Designing a minibinder for an RRM domain-containing protein from Rotaria

Target sequence: MALRGNAELIRLCLIVHDVDKSIENSEIEETIEQTIGDVSFEIHEGKLYSIEDTPYRKLYLNFENERNLNELMKIGAIEIHNKRFLVSRYNRKDTPHSGRITPYLLIKSSEKNNSKKTLKDLTEFNIKEYFTTFGKVINFQRNDDHEATLKFAHYDIVDRIILTNPSHEINGVIIDVEKAVSPQASK

Starting binder: SKIVPFSQFPPFIQFIIWERMGGIEDLEEQRAASSSPAERAKLSRQIAEARQDNLEFVQEKSKEVLRAQ

Predicted starting complex, target first:
Amino acid sequence: MALRGNAELIRLCLIVHDVDKSIENSEIEETIEQTIGDVSFEIHEGKLYSIEDTPYRKLYLNFENERNLNELMKIGAIEIHNKRFLVSRYNRKDTPHSGRITPYLLIKSSEKNNSKKTLKDLTEFNIKEYFTTFGKVINFQRNDDHEATLKFAHYDIVDRIILTNPSHEINGVIIDVEKAVSPQASK
Amino acid sequence: SKIVPFSQFPPFIQFIIWERMGGIEDLEEQRAASSSPAERAKLSRQIAEARQDNLEFVQEKSKEVLRAQ
Repeated sequence: MALRGNAELIRLCLIVHDVDKSIENSEIEETIEQTIGDVSFEIHEGKLYSIEDTPYRKLYLNFENERNLNELMKIGAIEIHNKRFLVSRYNRKDTPHSGRITPYLLIKSSEKNNSKKTLKDLTEFNIKEYFTTFGKVINFQRNDDHEATLKFAHYDIVDRIILTNPSHEINGVIIDVEKAVSPQASK
Repeated sequence: SKIVPFSQFPPFIQFIIWERMGGIEDLEEQRAASSSPAERAKLSRQIAEARQDNLEFVQEKSKEVLRAQ
């Protein structure tokens, strides 16, 4: 309910998952500053929860702008004391995610290509093999000679692909990538 | 008590309070579905602890709102 009116707040929020209580908030803040530089964000603790008597919590990061948030999302995790903590965007089933959180990736032949090369020159296998290096691919659908849509197992995979580079090269073919709207959400 | 009205909290703090309350509700649902006395007792302790933790969070954020006035 409140999240419907707070889409902008959700856009500026990242979550660090499953941080055990033995790790202080200041250690998280220091690590983030070492990772993406001296940027402004607030850190707030979520509810404590226990797994096998060890207390954990989520940490909610409130950024001033998407640029700083995107720098951390490119990495997708932080590491403290040889422990790796995943970083994700806020994602609950009732949250609007029109274009901001999506498991769908649209790929397109880039205008940077030699005029003889298009997405048609890549097989489904070529494309899947390449994108599987970022995470599990659930589905592939070729839209035409210049476009295809992939579905990934997790929303953050799409984010990392795009934040890594808006253009990718597969077997000499340059493709541009962007988030796609879920086909079912349009109805 | 030292708690300001919910609408006086900054929007991001309102969001965090909502997230914390949802987590407590999830625990209450787990307890309602459990028939194990030991599990129910453990969940009851976790719920009480989470409610106290949330109260302290809200009180601390209320102090921040009052100081900013």

All structures and binding outcomes here are computed, and none has been measured.

What happens when I13V and W18G are made in the starting binder's first helix?

Prediction: The variant is predicted to bind far better and becomes the running best. Ile13 rested against target His44, which the shorter valine only grazes, and neither Trp18 nor its replacement glycine holds a steady contact. Binder Ile24 now meets target Lys47. These modest differences do not explain so large a gain, and neither change can be credited alone.

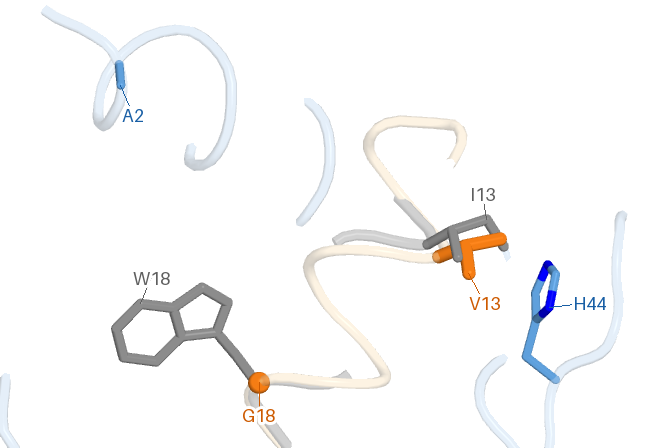
W18G and I13V near target Ala2 and His44, with old side chains gray, new ones orange and target residues blue. The close-ups each come from a single predicted structure, whose polar contacts are dashed; some don't hold up in repeat predictions, and the text doesn't count them.

How do Q46I and E49R, in the second helix, affect the running best?

Prediction: Together they are expected to hurt, and both are dropped. Gln46 brushed target Ser50, whereas isoleucine leans on Leu48. Glu49 lightly touched both, but arginine finds no steady partner. The binder shifts, gaining contacts with target Tyr49 and Asp53 while losing those from its Phe12 to Tyr60 and its Arg20 to Gly46 and Lys47. Binder Glu39 also nears the like-charged target Asp53, so the trade appears unfavorable.

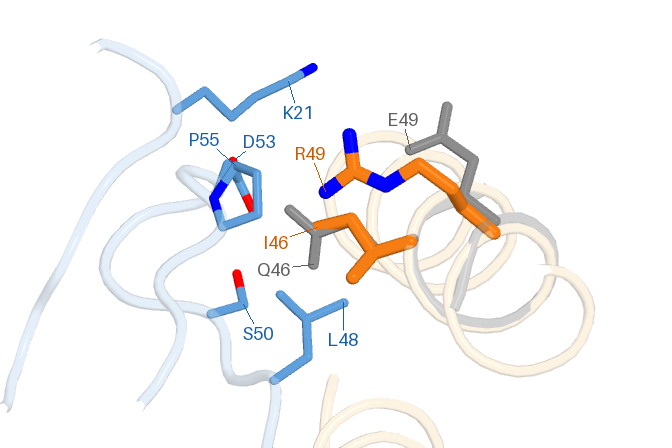
Q46I and E49R near target Leu48, Ser50 and Asp53, with the old binder laid onto the new pose.

What does I16V do in the first helix?

Prediction: Predicted affinity is much higher, making this the running best. Valine lies against target His44 and Tyr60, just as isoleucine did. With the partners unchanged, the contacts give no clear reason, though a branched nonpolar side chain one carbon smaller may fit more comfortably between the two rings.

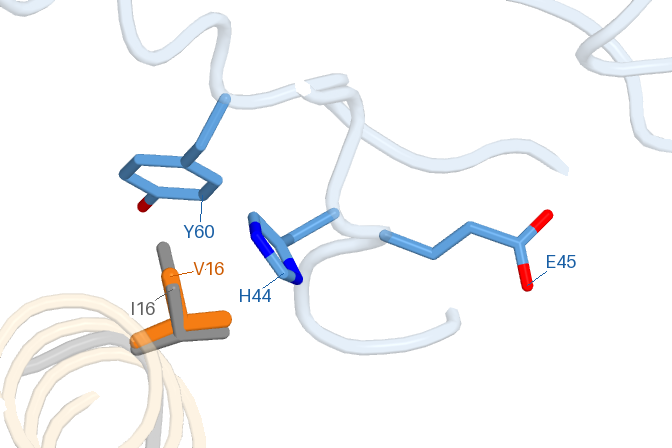
I16V beside target His44, Glu45 and Tyr60.

What comes of pairing L27V in the first helix with A50L in the second?

Prediction: This is a poorer predicted binder, and it is set aside. Leu27 skimmed target Lys47, while valine has no steady contact. Leucine at 50 keeps alanine's contact with Lys47 and adds Leu48, and binder Phe12 reaches target Leu61. However, binder Ile24 loses Lys47, which may outweigh these additions.

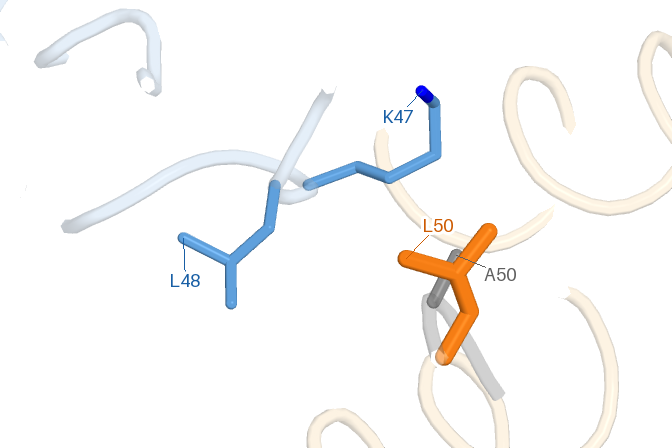
A50L beside target Lys47 and Leu48.

How does the running best respond to V16T with E19F?

Prediction: It is expected to be a much weaker binder, with no reliable bound arrangement, so neither change stays. Threonine puts a hydroxyl where valine met target His44 and Tyr60. Glu19 lay against target Tyr60 and Tyr90, hydrogen-bonded to both and formed a salt bridge with Arg92. Phenylalanine cannot supply those polar links, but either change could be responsible.

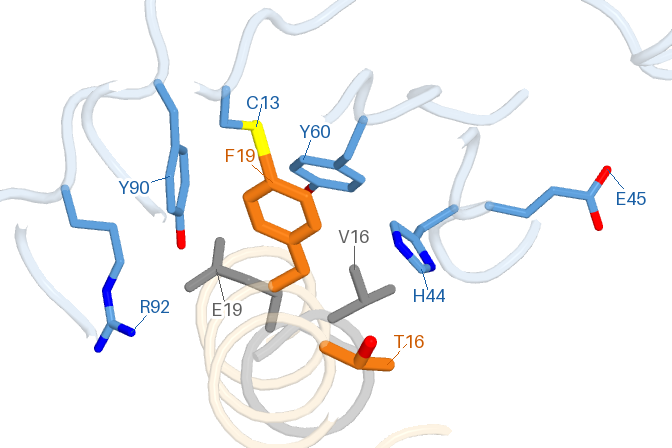
E19F and V16T near target His44, Tyr60, Tyr90 and Arg92.

What about F57M in the second helix?

Prediction: Predicted affinity falls sharply, and Phe57 stays. Its ring lightly touched target His44 and Glu45, while methionine grazes only Glu45. Binder Arg20 loses its hydrogen bond to the target's Gly46 backbone, Lys61 loses its bond to His44, and Ile24 leaves Lys47. The rigid ring may help position these other side chains.

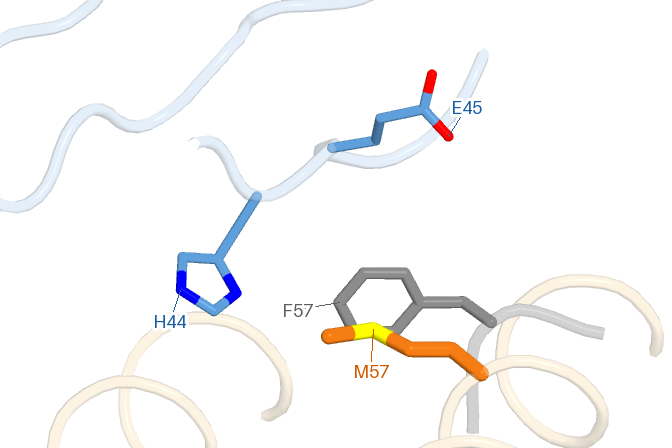
F57M beside target His44 and Glu45.

How does a variant with I24V and E49L fare?

Prediction: It is predicted to bind far worse and is discarded. Shortening Ile24 leaves only a glancing contact with target Lys47, and leucine at 49 gives up glutamate's light touch on Leu48 and Ser50. The salt bridge from binder Glu19 to target Arg92 also goes, as does the contact from binder Asp53 to target Leu48. The two changes cannot be judged separately.

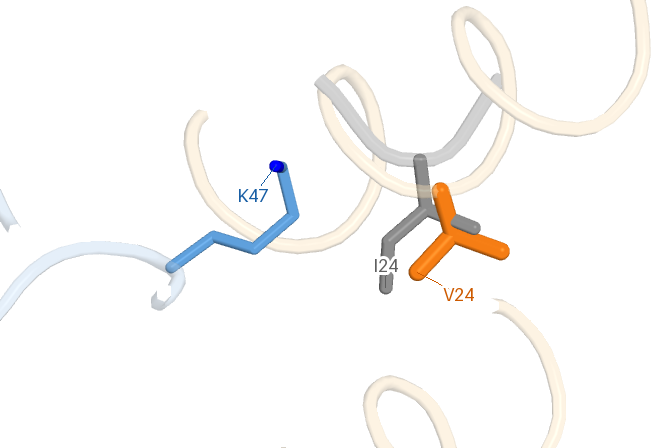
I24V beside target Lys47.

What is the effect of V16A?

Prediction: The variant is a far poorer predicted binder, with no trustworthy placement on the target, so valine remains. Alanine's single methyl group is probably too small to fill the space against target His44 and Tyr60. Since valine also outperformed isoleucine, the preferred size seems narrow.

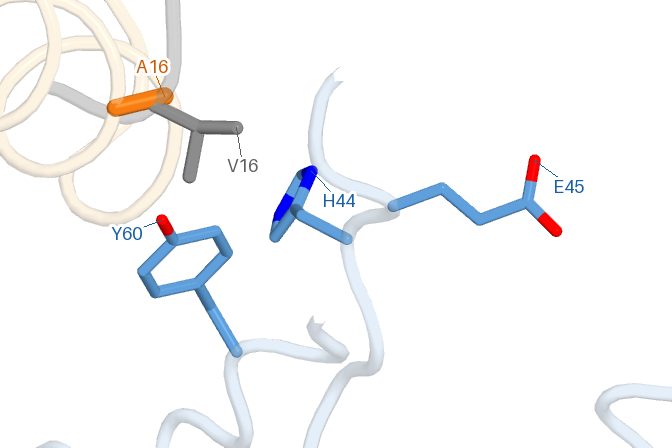
V16A beside target His44, Glu45 and Tyr60.

What does K61V do in the second helix?

Prediction: It is expected to hurt greatly and is not kept. Lys61 hydrogen-bonded to target His44, which valine's short nonpolar side chain cannot do. No dependable complex emerges, suggesting that this polar link helps anchor the helix.

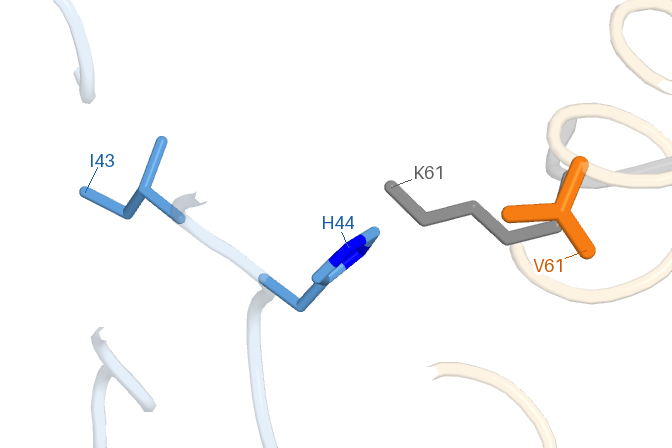
K61V near target Ile43 and His44.

How does F12L, in the first helix, compare with the running best?

Prediction: Predicted affinity is far lower, the binder's placement becomes uncertain, and Phe12 is retained. Its ring nestled among target Leu9, Cys13, His44, Tyr60 and Asn62. Leucine is also hydrophobic, but probably lacks the broad, flat surface to span this site.

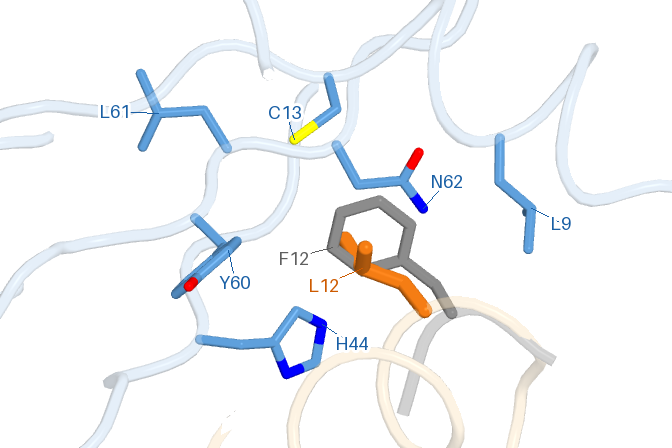
F12L among target Leu9, Cys13, His44, Tyr60 and Asn62, with the variant laid onto the earlier pose.

What if the second helix carries D53M and F57R?

Prediction: The pair is predicted to bind much worse and is left behind. Methionine touches target Leu48 as aspartate did, and arginine turns phenylalanine's faint contacts into a salt bridge with target Glu45. Meanwhile, binder Glu19 loses its bridge to Arg92, and binder Arg20 loses Lys47 and its backbone bond to Gly46. The new charge pair apparently cannot offset this disruption, whichever change causes it.

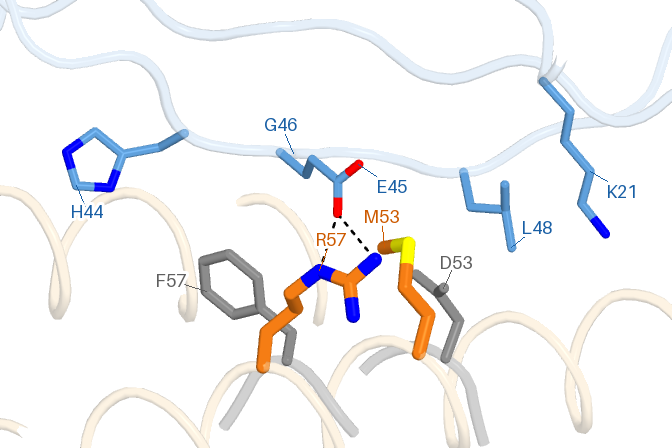
D53M and F57R near target His44, Glu45 and Leu48.

What follows from F15G in the first helix?

Prediction: A much weaker binder is expected, with no credible docking, so the running best stands. Phe15 sat against target Tyr60 and Tyr90. Glycine removes that aromatic surface entirely and may also loosen the helix.

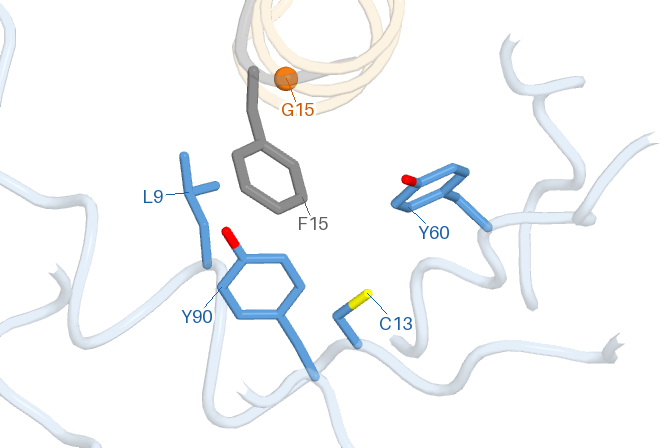
F15G near target Tyr60 and Tyr90, with the variant laid onto the earlier pose.

How does the design fare with F12H?

Prediction: It becomes a far poorer predicted binder without a well-defined complex, and the change is dropped. Histidine keeps a flat ring but is smaller and more polar, perhaps a poor match for target Leu9, Cys13 and Tyr60. Together with leucine's result, this suggests the site favors both ring shape and hydrophobic bulk.

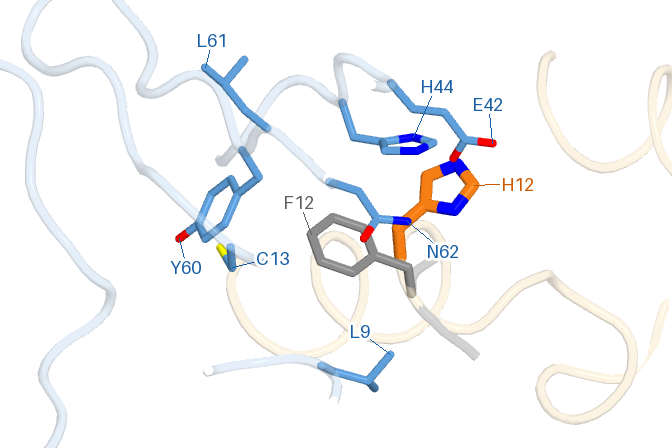
F12H among target Leu9, Cys13, His44, Tyr60 and Asn62, with the variant laid onto the earlier pose.

And what does K61L do?

Prediction: Predicted affinity drops steeply, the bound position is unresolved, and lysine stays. Leucine is longer than valine and better suited to a helix, yet is equally unable to hydrogen-bond to target His44. Loss of the long, charged side chain is the likely common cause.

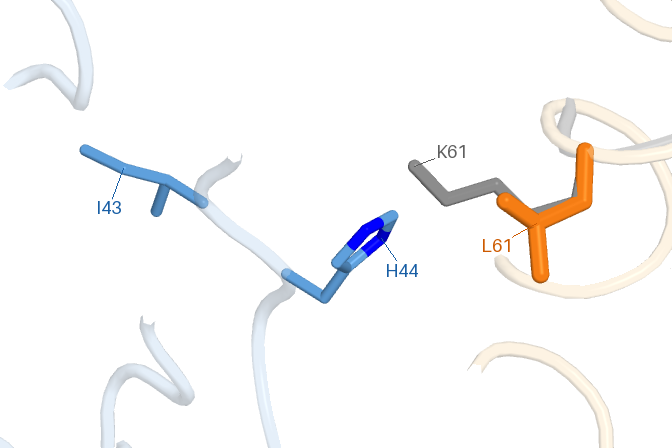
K61L near target Ile43 and His44, with the variant laid onto the earlier pose.

What is the outcome of F15W?

Prediction: This variant is predicted to bind far worse and is not carried forward. No reliable complex is modelled, so its contacts are unknown. Tryptophan's double ring may be too bulky where phenylalanine met target Tyr60 and Tyr90. With glycine also faring badly, the site appears to favor something of phenylalanine's size.

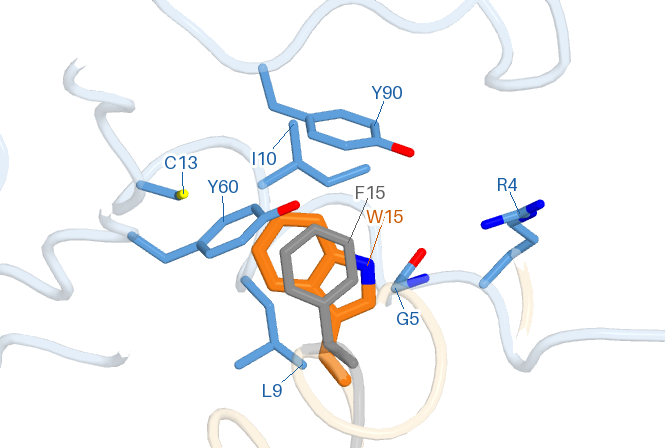
F15W near target Leu9, Cys13, Tyr60 and Tyr90.

How does E49K alone affect the running best?

Prediction: It is expected to hurt substantially, so Glu49 remains. Lysine loses the light contacts with target Leu48 and Ser50, and binder Ile24 parts from target Lys47. Every replacement tried at 49 removes a negative charge near that target lysine's loop, which might matter, but such faint contacts do not explain the size of the loss.

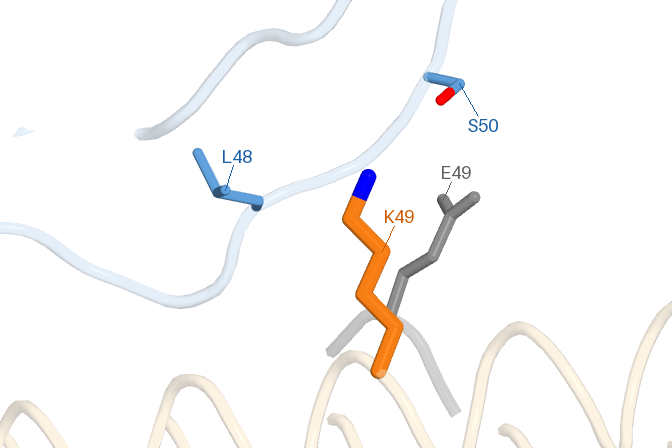
E49K near target Leu48 and Ser50.

What happens with F12G and E19D together?

Prediction: The variant is expected to be a far weaker binder, has no convincing bound arrangement, and is discarded. Glycine removes the ring that met target Leu9, Cys13, His44, Tyr60 and Asn62. Aspartate keeps glutamate's charge but may fall short of target Tyr60, Tyr90 and Arg92. Since other changes at 12 were costly alone, the result says little about aspartate itself.

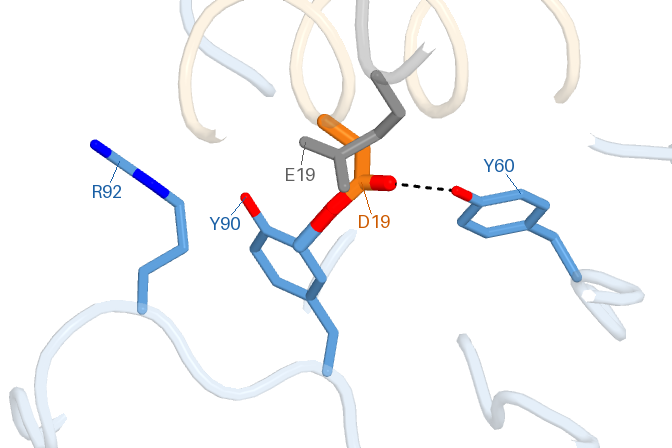
E19D beside target Tyr60, Tyr90 and Arg92.

The best design overall carries I13V, W18G and I16V. It is predicted to bind far better than the starting binder, with a confidently modelled interface.

Final binder: SKIVPFSQFPPFVQFVIGERMGGIEDLEEQRAASSSPAERAKLSRQIAEARQDNLEFVQEKSKEVLRAQ

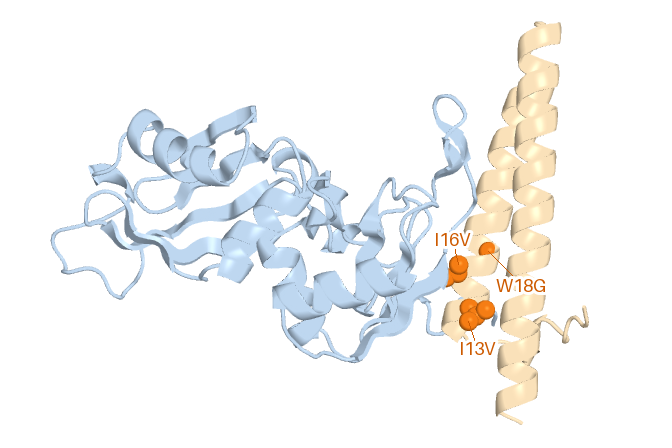
The final complex, with the target pale blue, the binder pale orange and side chains that differ from the start as orange spheres.

For this target, the predictions favor a closely fitted nonpolar face on the binder's first helix: phenylalanine at 12 among target Leu9, Cys13, His44, Tyr60 and Asn62, phenylalanine at 15 against Tyr60 and Tyr90, and valine at 16 against His44 and Tyr60. Val13 and Gly18 are favored as a pair.

Polar side chains surround this face. Binder Glu19 links target Tyr60, Tyr90 and Arg92, though it was never changed alone. Binder Arg20 bonds to the target backbone at Glu45 and Gly46, and binder Lys61 bonds to His44. Binder Ile24, Ala50 and Asp53 cover the target's Lys47 and Leu48 loop, while Pro11 rests on Leu9.

The predictions argue against smaller or more polar residues at 12, much smaller or larger ones at 15, alanine at 16 and nonpolar replacements at 61. They also favor keeping binder Glu49 and Phe57 despite their light contacts, and disfavor variants that gain a new contact while disturbing the established ones.